# Designing a nanobody against a Photorhabdus protein

The target is Immunity protein 30 domain-containing protein from Photorhabdus, or possibly one domain of it.

Target sequence: MNLIEDLKKSSSMDSPESIRIFSNTLRKMAESKDKKYLPIILNYLDDESEYTDMMKEIMGMAESFEAIDYVSTIIGFNEVLQKKALDWLDIIHYRITNSEKHIDI

Starting nanobody, numbered sequentially along the chain: QVQLQESGGGLVQAGGSLRLSCAVSGSLSGILRIGWYRQAPGKQREFVASIRPNGATYYRDSVKGRFTISRDNAKNTVYLQMNSLKPEDTAVYYCNARKIDVAAGGTLAIYWGQGTQVTVSS

In silico complex, binder last:
Amino acid sequence: MNLIEDLKKSSSMDSPESIRIFSNTLRKMAESKDKKYLPIILNYLDDESEYTDMMKEIMGMAESFEAIDYVSTIIGFNEVLQKKALDWLDIIHYRITNSEKHIDI
Amino acid sequence: QVQLQESGGGLVQAGGSLRLSCAVSGSLSGILRIGWYRQAPGKQREFVASIRPNGATYYRDSVKGRFTISRDNAKNTVYLQMNSLKPEDTAVYYCNARKIDVAAGGTLAIYWGQGTQVTVSS
């Protein structure tokens, strides 16, 4: 099993099959509850990606992790996201501020 | 919900200048950035420049020092001043806006203008 390699191999999203594999791999990572996957999946956020539905799915899967793990990862990953995914980072901050689950963390 | 109208494109000799304008109207709350992309024939659309509400500006490396993005909040207009133009700058230039769609639960909304042609001759 190597979910990280499966995600990487399907990350081009250039076919319906690669999109399906990427999405299924995200789901498996989120179901594992293993916070090591959080920075890995967040690293695929990209303001210039044409696959905005997948960007929303990445954000949603990250939000499904334990709240303290999610929020602490966003804080630690802030600089990386500012460089390539600032739009998504701003959206993430908006959603954290407007979420009872996340706001007090 | 956001309408974007470009103007100011045209034909110019290499080394020349043009200023593009993007008139922005509609629902402007939640704007993340307004900017410019360009697309040459047979190539993918590429980022050129953007400006954020706090005034921060961002540029593609190949245009830094030659292009300047600015805005006039009274006119709701964003400008791209293009100096020292090169033939490789030839493209259709698109205004682009990105905003948080609060009504949709805080997701990304993206808007495009119709495009304006810039042609730089040698």

All structures and outcomes here are computed predictions, and no binding has been measured.

## 1. Leu32→Ile, Tyr58→Phe, Gly106→Leu

The mutant combining Leu32→Ile, Tyr58→Phe and Gly106→Leu ranks far lower than the starting nanobody, which remains the incumbent. Originally, Leu32 in CDR1 rests against target Asp87, Asp90 and Ile91, while binder Tyr58 and Gly106 only graze the surface. The mutant cannot be placed reliably, so its contacts are unknown.

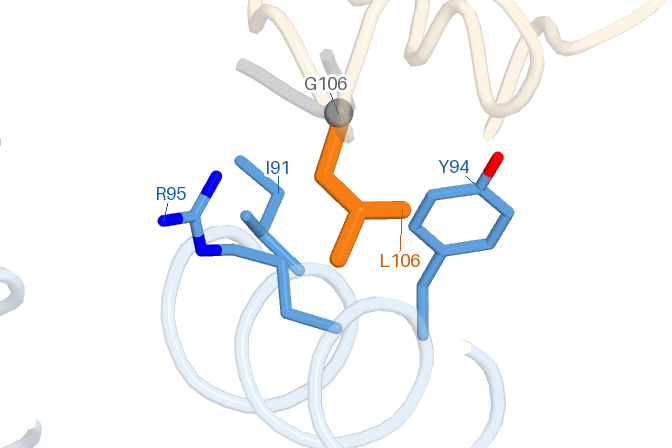
Gly106→Leu on the earlier pose, with the old residue gray, the new one orange, and target Ile91, Tyr94 and Arg95 blue. Only one of the repeated predictions is pictured each time, with dashes for its possible hydrogen bonds; the discussion ignores those that don't recur across predictions.

## 2. Leu32→Ile, Ala104→Gly, Gly106→Met

With Leu32→Ile, Ala104→Gly and Gly106→Met, predicted binding is much weaker, and no dependable pose emerges. Ala104 in CDR3 has no stable contact to lose, so suspicion falls on the positions shared with mutant 1. Isoleucine branches closer to the backbone than leucine and may fit poorly, or position 106 may lack room for a large side chain.

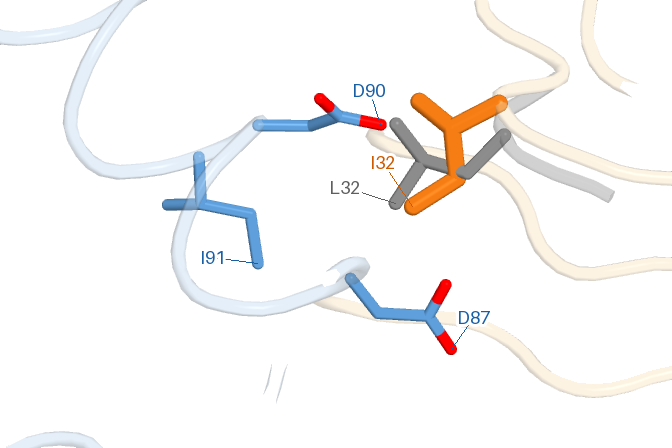
Leu32→Ile with target Asp87, Asp90 and Ile91.

## 3. Ile100→Tyr, Ile110→Lys

The CDR3 pair Ile100→Tyr and Ile110→Lys ranks far worse. In the incumbent, Ile100 makes hydrophobic contact with target Ile91 and Tyr94, and Ile110 brushes target Thr52. The new arrangement is uncertain, but a bulky ring or an added charge could disturb these contacts.

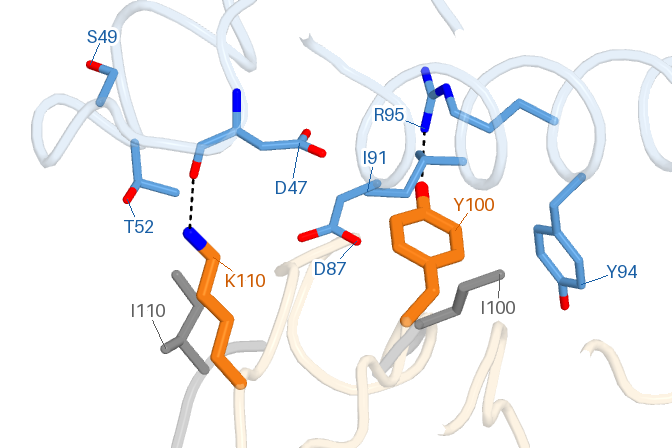
Ile100→Tyr and Ile110→Lys with target residues including Thr52, Ile91 and Tyr94.

## 4. Arg52→Thr, Val102→Pro

Together, Arg52→Thr and Val102→Pro are predicted to diminish binding greatly. Arg52 in CDR2 lies against target Leu86 and forms salt bridges with target Asp87 and Asp90, which a short, neutral threonine cannot make. Proline could also distort CDR3 where Val102 meets target Tyr94. Without a credible pose, both explanations remain inferences.

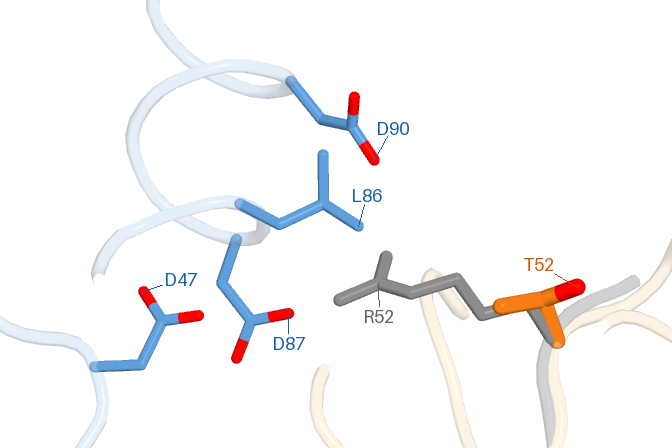
Arg52→Thr on the earlier pose, with target Asp47, Leu86, Asp87 and Asp90.

## 5. Arg33→Lys, Arg98→Tyr

Introducing Arg33→Lys and Arg98→Tyr gives a mutant that ranks much lower. Both binder arginines pair with target Asp87; Arg33 also pairs with target Glu48, and Arg98 hydrogen-bonds to the backbone of target Asp47. The mutant's placement is unresolved, but shortening one positive side chain and removing the other plausibly loosens the hold on this acidic patch.

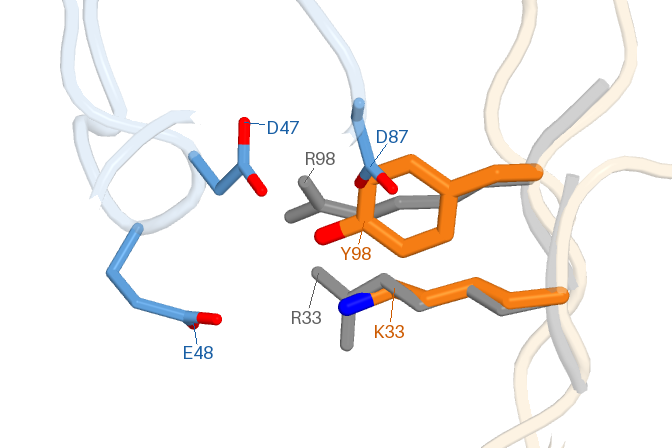
Arg33→Lys and Arg98→Tyr on the earlier pose, with target Asp47, Glu48 and Asp87.

## 6. Ile100→Trp, Gly105→Leu

Predicted binding is far weaker after Ile100→Trp and Gly105→Leu, with no trustworthy pose. Tryptophan may be too large for isoleucine's place beside target Ile91 and Tyr94. Binder Gly105 makes a backbone hydrogen bond to target Arg95, and leucine may disfavor the loop shape that allows it.

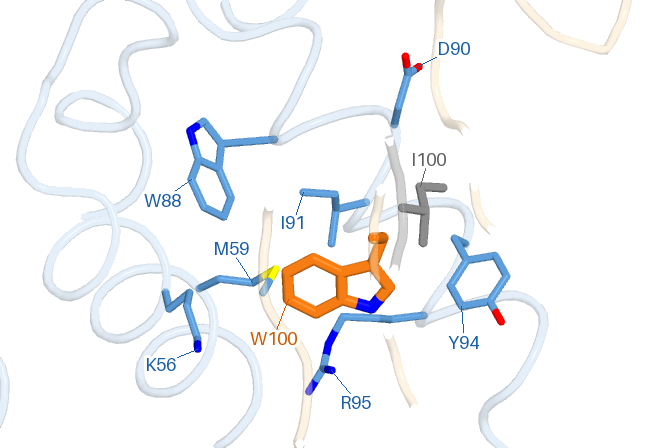
Ile100→Trp with target residues including Trp88, Ile91, Tyr94 and Arg95.

## 7. Ile34→Leu, Ala104→Tyr

The mutant with Ile34→Leu and Ala104→Tyr ranks higher and becomes the incumbent. Position 34 in CDR1 has no lasting target contact before or after. In CDR3, Tyr104 gains a backbone hydrogen bond to target Arg95, while Gly105 loses its own and Val102 stops packing against target Tyr94. This suggests that the loop resettles, though neither substitution can be credited alone.

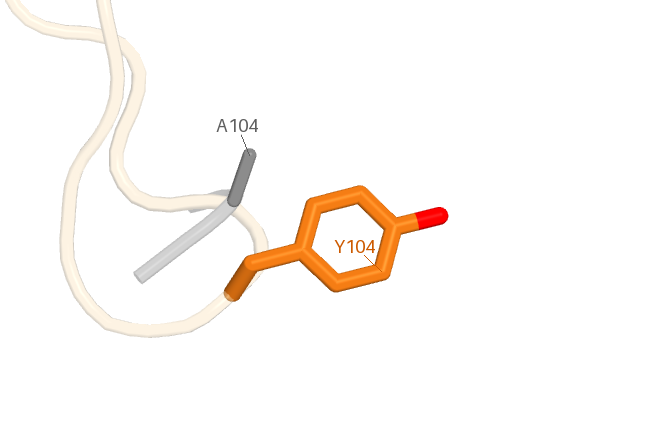
Ala104→Tyr, with no target residue near enough to be drawn.

## 8. Leu32→His, Leu108→Phe

Against the new incumbent, Leu32→His with Leu108→Phe ranks far worse. Both binder leucines contact target Ile91, and Leu108 in CDR3 also meets target Trp88. No reliable complex is predicted, but flat, rigid rings may fit these sites less well than aliphatic side chains.

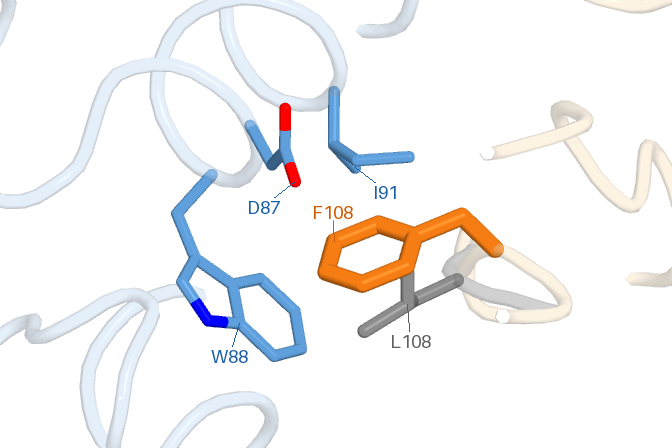
Leu108→Phe with target Asp87, Trp88 and Ile91.

## 9. Arg52→Leu, Tyr58→Phe, Leu108→Tyr

The combination of Arg52→Leu, Tyr58→Phe and Leu108→Tyr is predicted to diminish binding sharply, and its pose is undetermined. The incumbent's Arg52 forms salt bridges with target Asp47 and Asp87, which leucine cannot keep. Binder Tyr108 may also crowd target Trp88 and Ile91, whereas position 58 merely loses a hydroxyl at the interface edge.

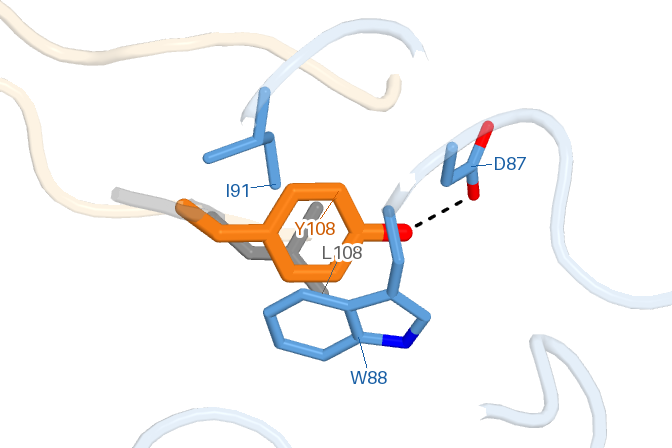
Leu108→Tyr with target Asp87, Trp88 and Ile91.

## 10. Arg52→Asn, Gly105→Tyr

Pairing Arg52→Asn with Gly105→Tyr makes predicted binding much weaker. Asparagine can form hydrogen bonds but lacks arginine's charge and reach toward the target aspartates. Binder Gly105 now only skims target Tyr94 and Arg95, yet its flexibility may still matter. The modelled complex is too uncertain to separate these possibilities.

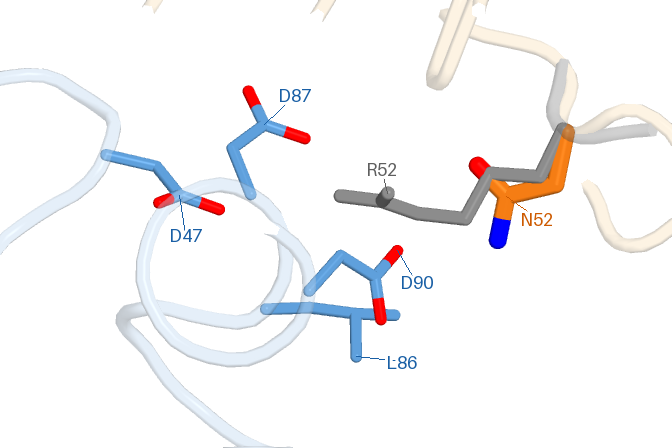
Arg52→Asn on the earlier pose, with target Asp47, Leu86, Asp87 and Asp90.

## 11. Arg52→Leu, Tyr58→Arg

With Arg52→Leu and Tyr58→Arg, both in CDR2, the nanobody ranks lower. Leu52 keeps the contact with target Leu86 but loses the salt bridges to target Asp47 and Asp87. Arg58 gives up tyrosine's light touch on that leucine and finds no steady partner. Elsewhere, binder Leu108 gains contact with target Asp87, and binder Leu32 loses target Ile91. Positive charge seems useful where it can reach the acids.

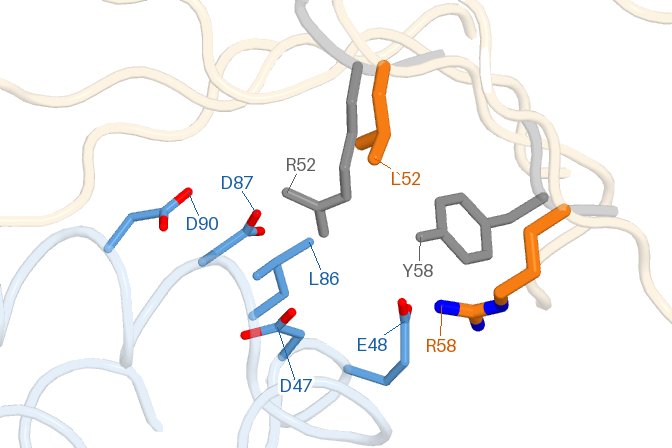
Arg52→Leu and Tyr58→Arg with target Asp47, Glu48, Leu86, Asp87 and Asp90.

## 12. Arg33→Gly, Gly106→Asp, Leu108→Asp

The mutant carrying Arg33→Gly, Gly106→Asp and Leu108→Asp ranks far lower and has no convincing pose. Glycine cannot replace Arg33's salt bridges, and aspartate is a poor match for hydrophobic target Trp88 and Ile91. The incumbent's Gly106 bonds through its backbone to target Arg95, but any attraction from an acid there is apparently insufficient.

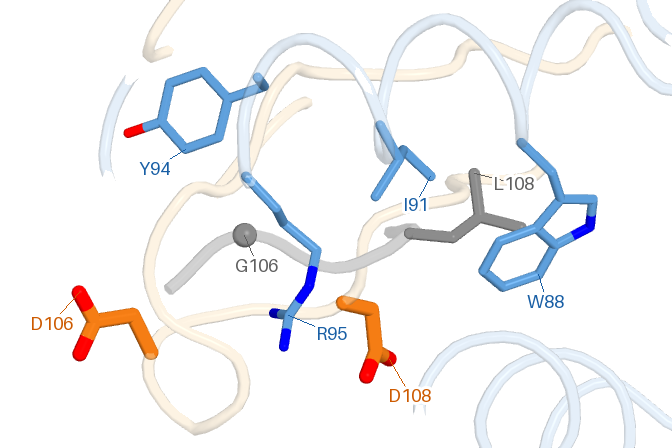
Leu108→Asp and Gly106→Asp on the earlier pose, with target Trp88, Ile91, Tyr94 and Arg95.

## 13. Asn54→Asp, Thr107→Asn

Asn54→Asp and Thr107→Asn together are predicted to boost binding, and both are carried forward. In CDR3, Asn107 settles against target Lys56, which threonine only grazes. Position 54 in CDR2 makes no stable contact either way.

The wider interface shifts too. Binder Arg33 takes over the salt bridge to target Asp47 from Arg52, Gly105 regains its backbone bond to target Arg95, and Leu108 reaches target Thr52. Binder Tyr37 loses its hydrogen bond to target Glu48, and Arg33 its packing against target Asp87. Closer CDR3 contact may explain the gain, although neither substitution is tested alone.

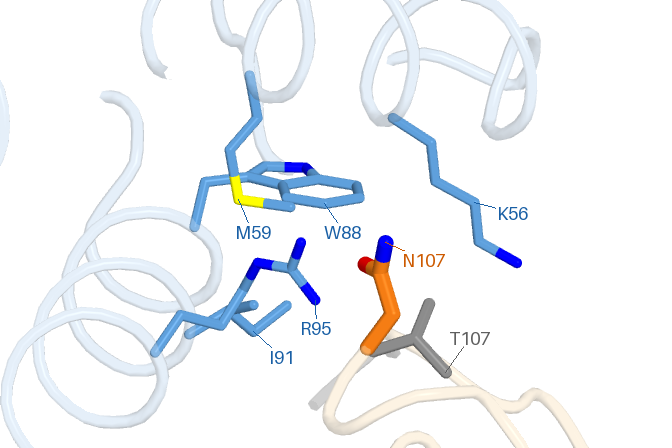
Thr107→Asn with target Lys56, Met59, Trp88, Ile91 and Arg95.

## 14. Gly30→Asn, Arg98→Lys, Ala103→Ser

Adding Gly30→Asn, Arg98→Lys and Ala103→Ser yields a mutant that ranks better and replaces the incumbent. Asn30 in CDR1 gains a glancing contact with target Tyr94. In CDR3, Lys98 only brushes target Asp47 and Asp87, much like the arginine it replaces, and position 103 still has no steady partner. Binder Arg33 again packs against target Asp87, but these small changes do not clearly explain the gain.

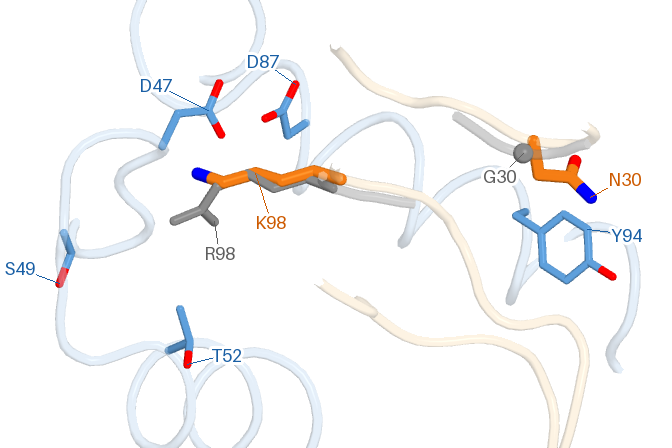
Arg98→Lys and Gly30→Asn with target Asp47, Ser49, Thr52, Asp87 and Tyr94.

## 15. Lys98→Arg, Tyr104→Ser, Asn107→Asp

Predicted binding is weaker with Lys98→Arg, Tyr104→Ser and Asn107→Asp. Yet binder Arg98 gains a salt bridge to target Asp87 and a hydrogen bond to the backbone of target Asp47, while Asp107 stays against target Lys56 and pairs with target Arg95. Binder position 104 loses its faint contact with that arginine, and Leu108 loses a backbone hydrogen bond to target Lys56. These losses may contribute, but the contacts leave the result largely unexplained.

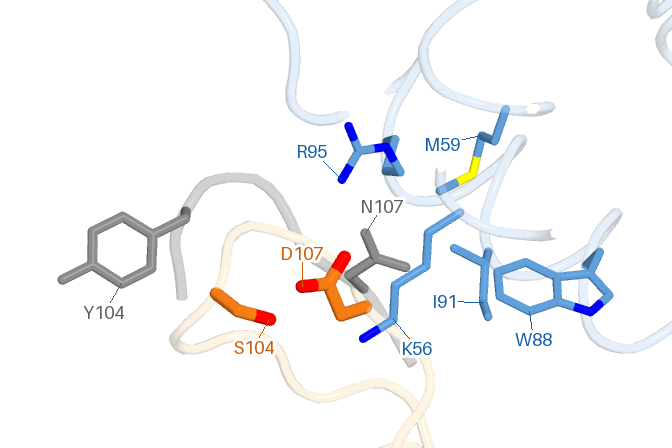
Asn107→Asp and Tyr104→Ser with target Lys56, Met59, Trp88, Ile91 and Arg95.

## 16. Arg52→Tyr, Ile100→Val, Gly105→Tyr

The mutant with Arg52→Tyr, Ile100→Val and Gly105→Tyr ranks much worse and cannot be positioned with confidence. Tyrosine lacks the charge that pairs binder Arg52 with target Asp87 and Asp90. Valine may underfill the space beside target Ile91 and Tyr94, and replacing Gly105 may strain CDR3.

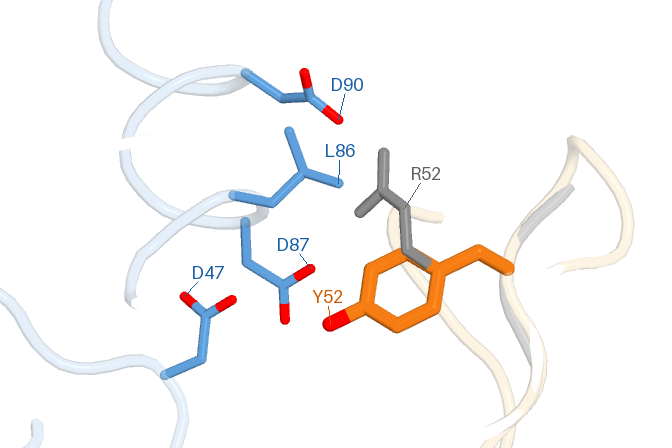
Arg52→Tyr on the earlier pose, with target Asp47, Leu86, Asp87 and Asp90.

## What this target wants from a binder

The best design overall is mutant 14, which ranks far higher than the start and has a confidently predicted interface. It carries Gly30→Asn, Ile34→Leu, Asn54→Asp, Arg98→Lys, Ala103→Ser, Ala104→Tyr and Thr107→Asn.

Final sequence: QVQLQESGGGLVQAGGSLRLSCAVSGSLSNILRLGWYRQAPGKQREFVASIRPDGATYYRDSVKGRFTISRDNAKNTVYLQMNSLKPEDTAVYYCNAKKIDVSYGGNLAIYWGQGTQVTVSS

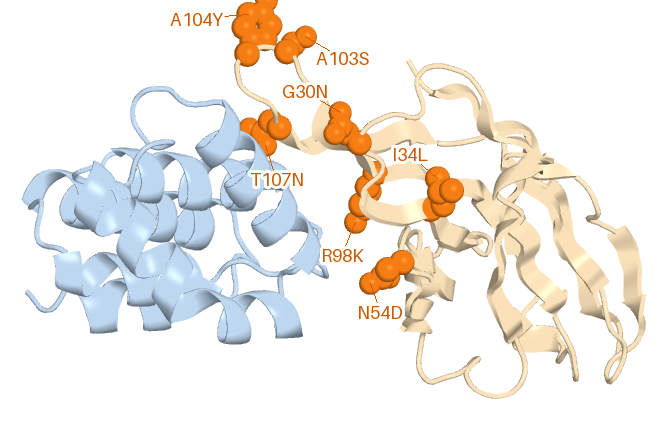
The whole final complex, with the target pale blue, the binder pale orange and side chains that differ from the start as orange spheres.

The predictions favor arginines at binder positions 33 and 52, facing the target's acidic Asp47, Asp87 and Asp90. They also favor medium-sized aliphatic side chains around target Ile91: binder Leu32, Ile100 and Leu108, the last also covering target Trp88 and Thr52. Binder Val102 joins Ile100 against target Tyr94. Glycines at binder positions 105 and 106 appear to suit the backbone's approach to target Arg95, while binder Asn107 and the Leu108 backbone engage target Lys56.

Because substitutions always come in groups, these preferences are inferences. The predictions argue against replacing either arginine, reshaping the aliphatic residues or adding bulk at those glycines, and extra salt bridges do not guarantee a better rank. They favor keeping this core intact and varying residues that initially have little or no target contact.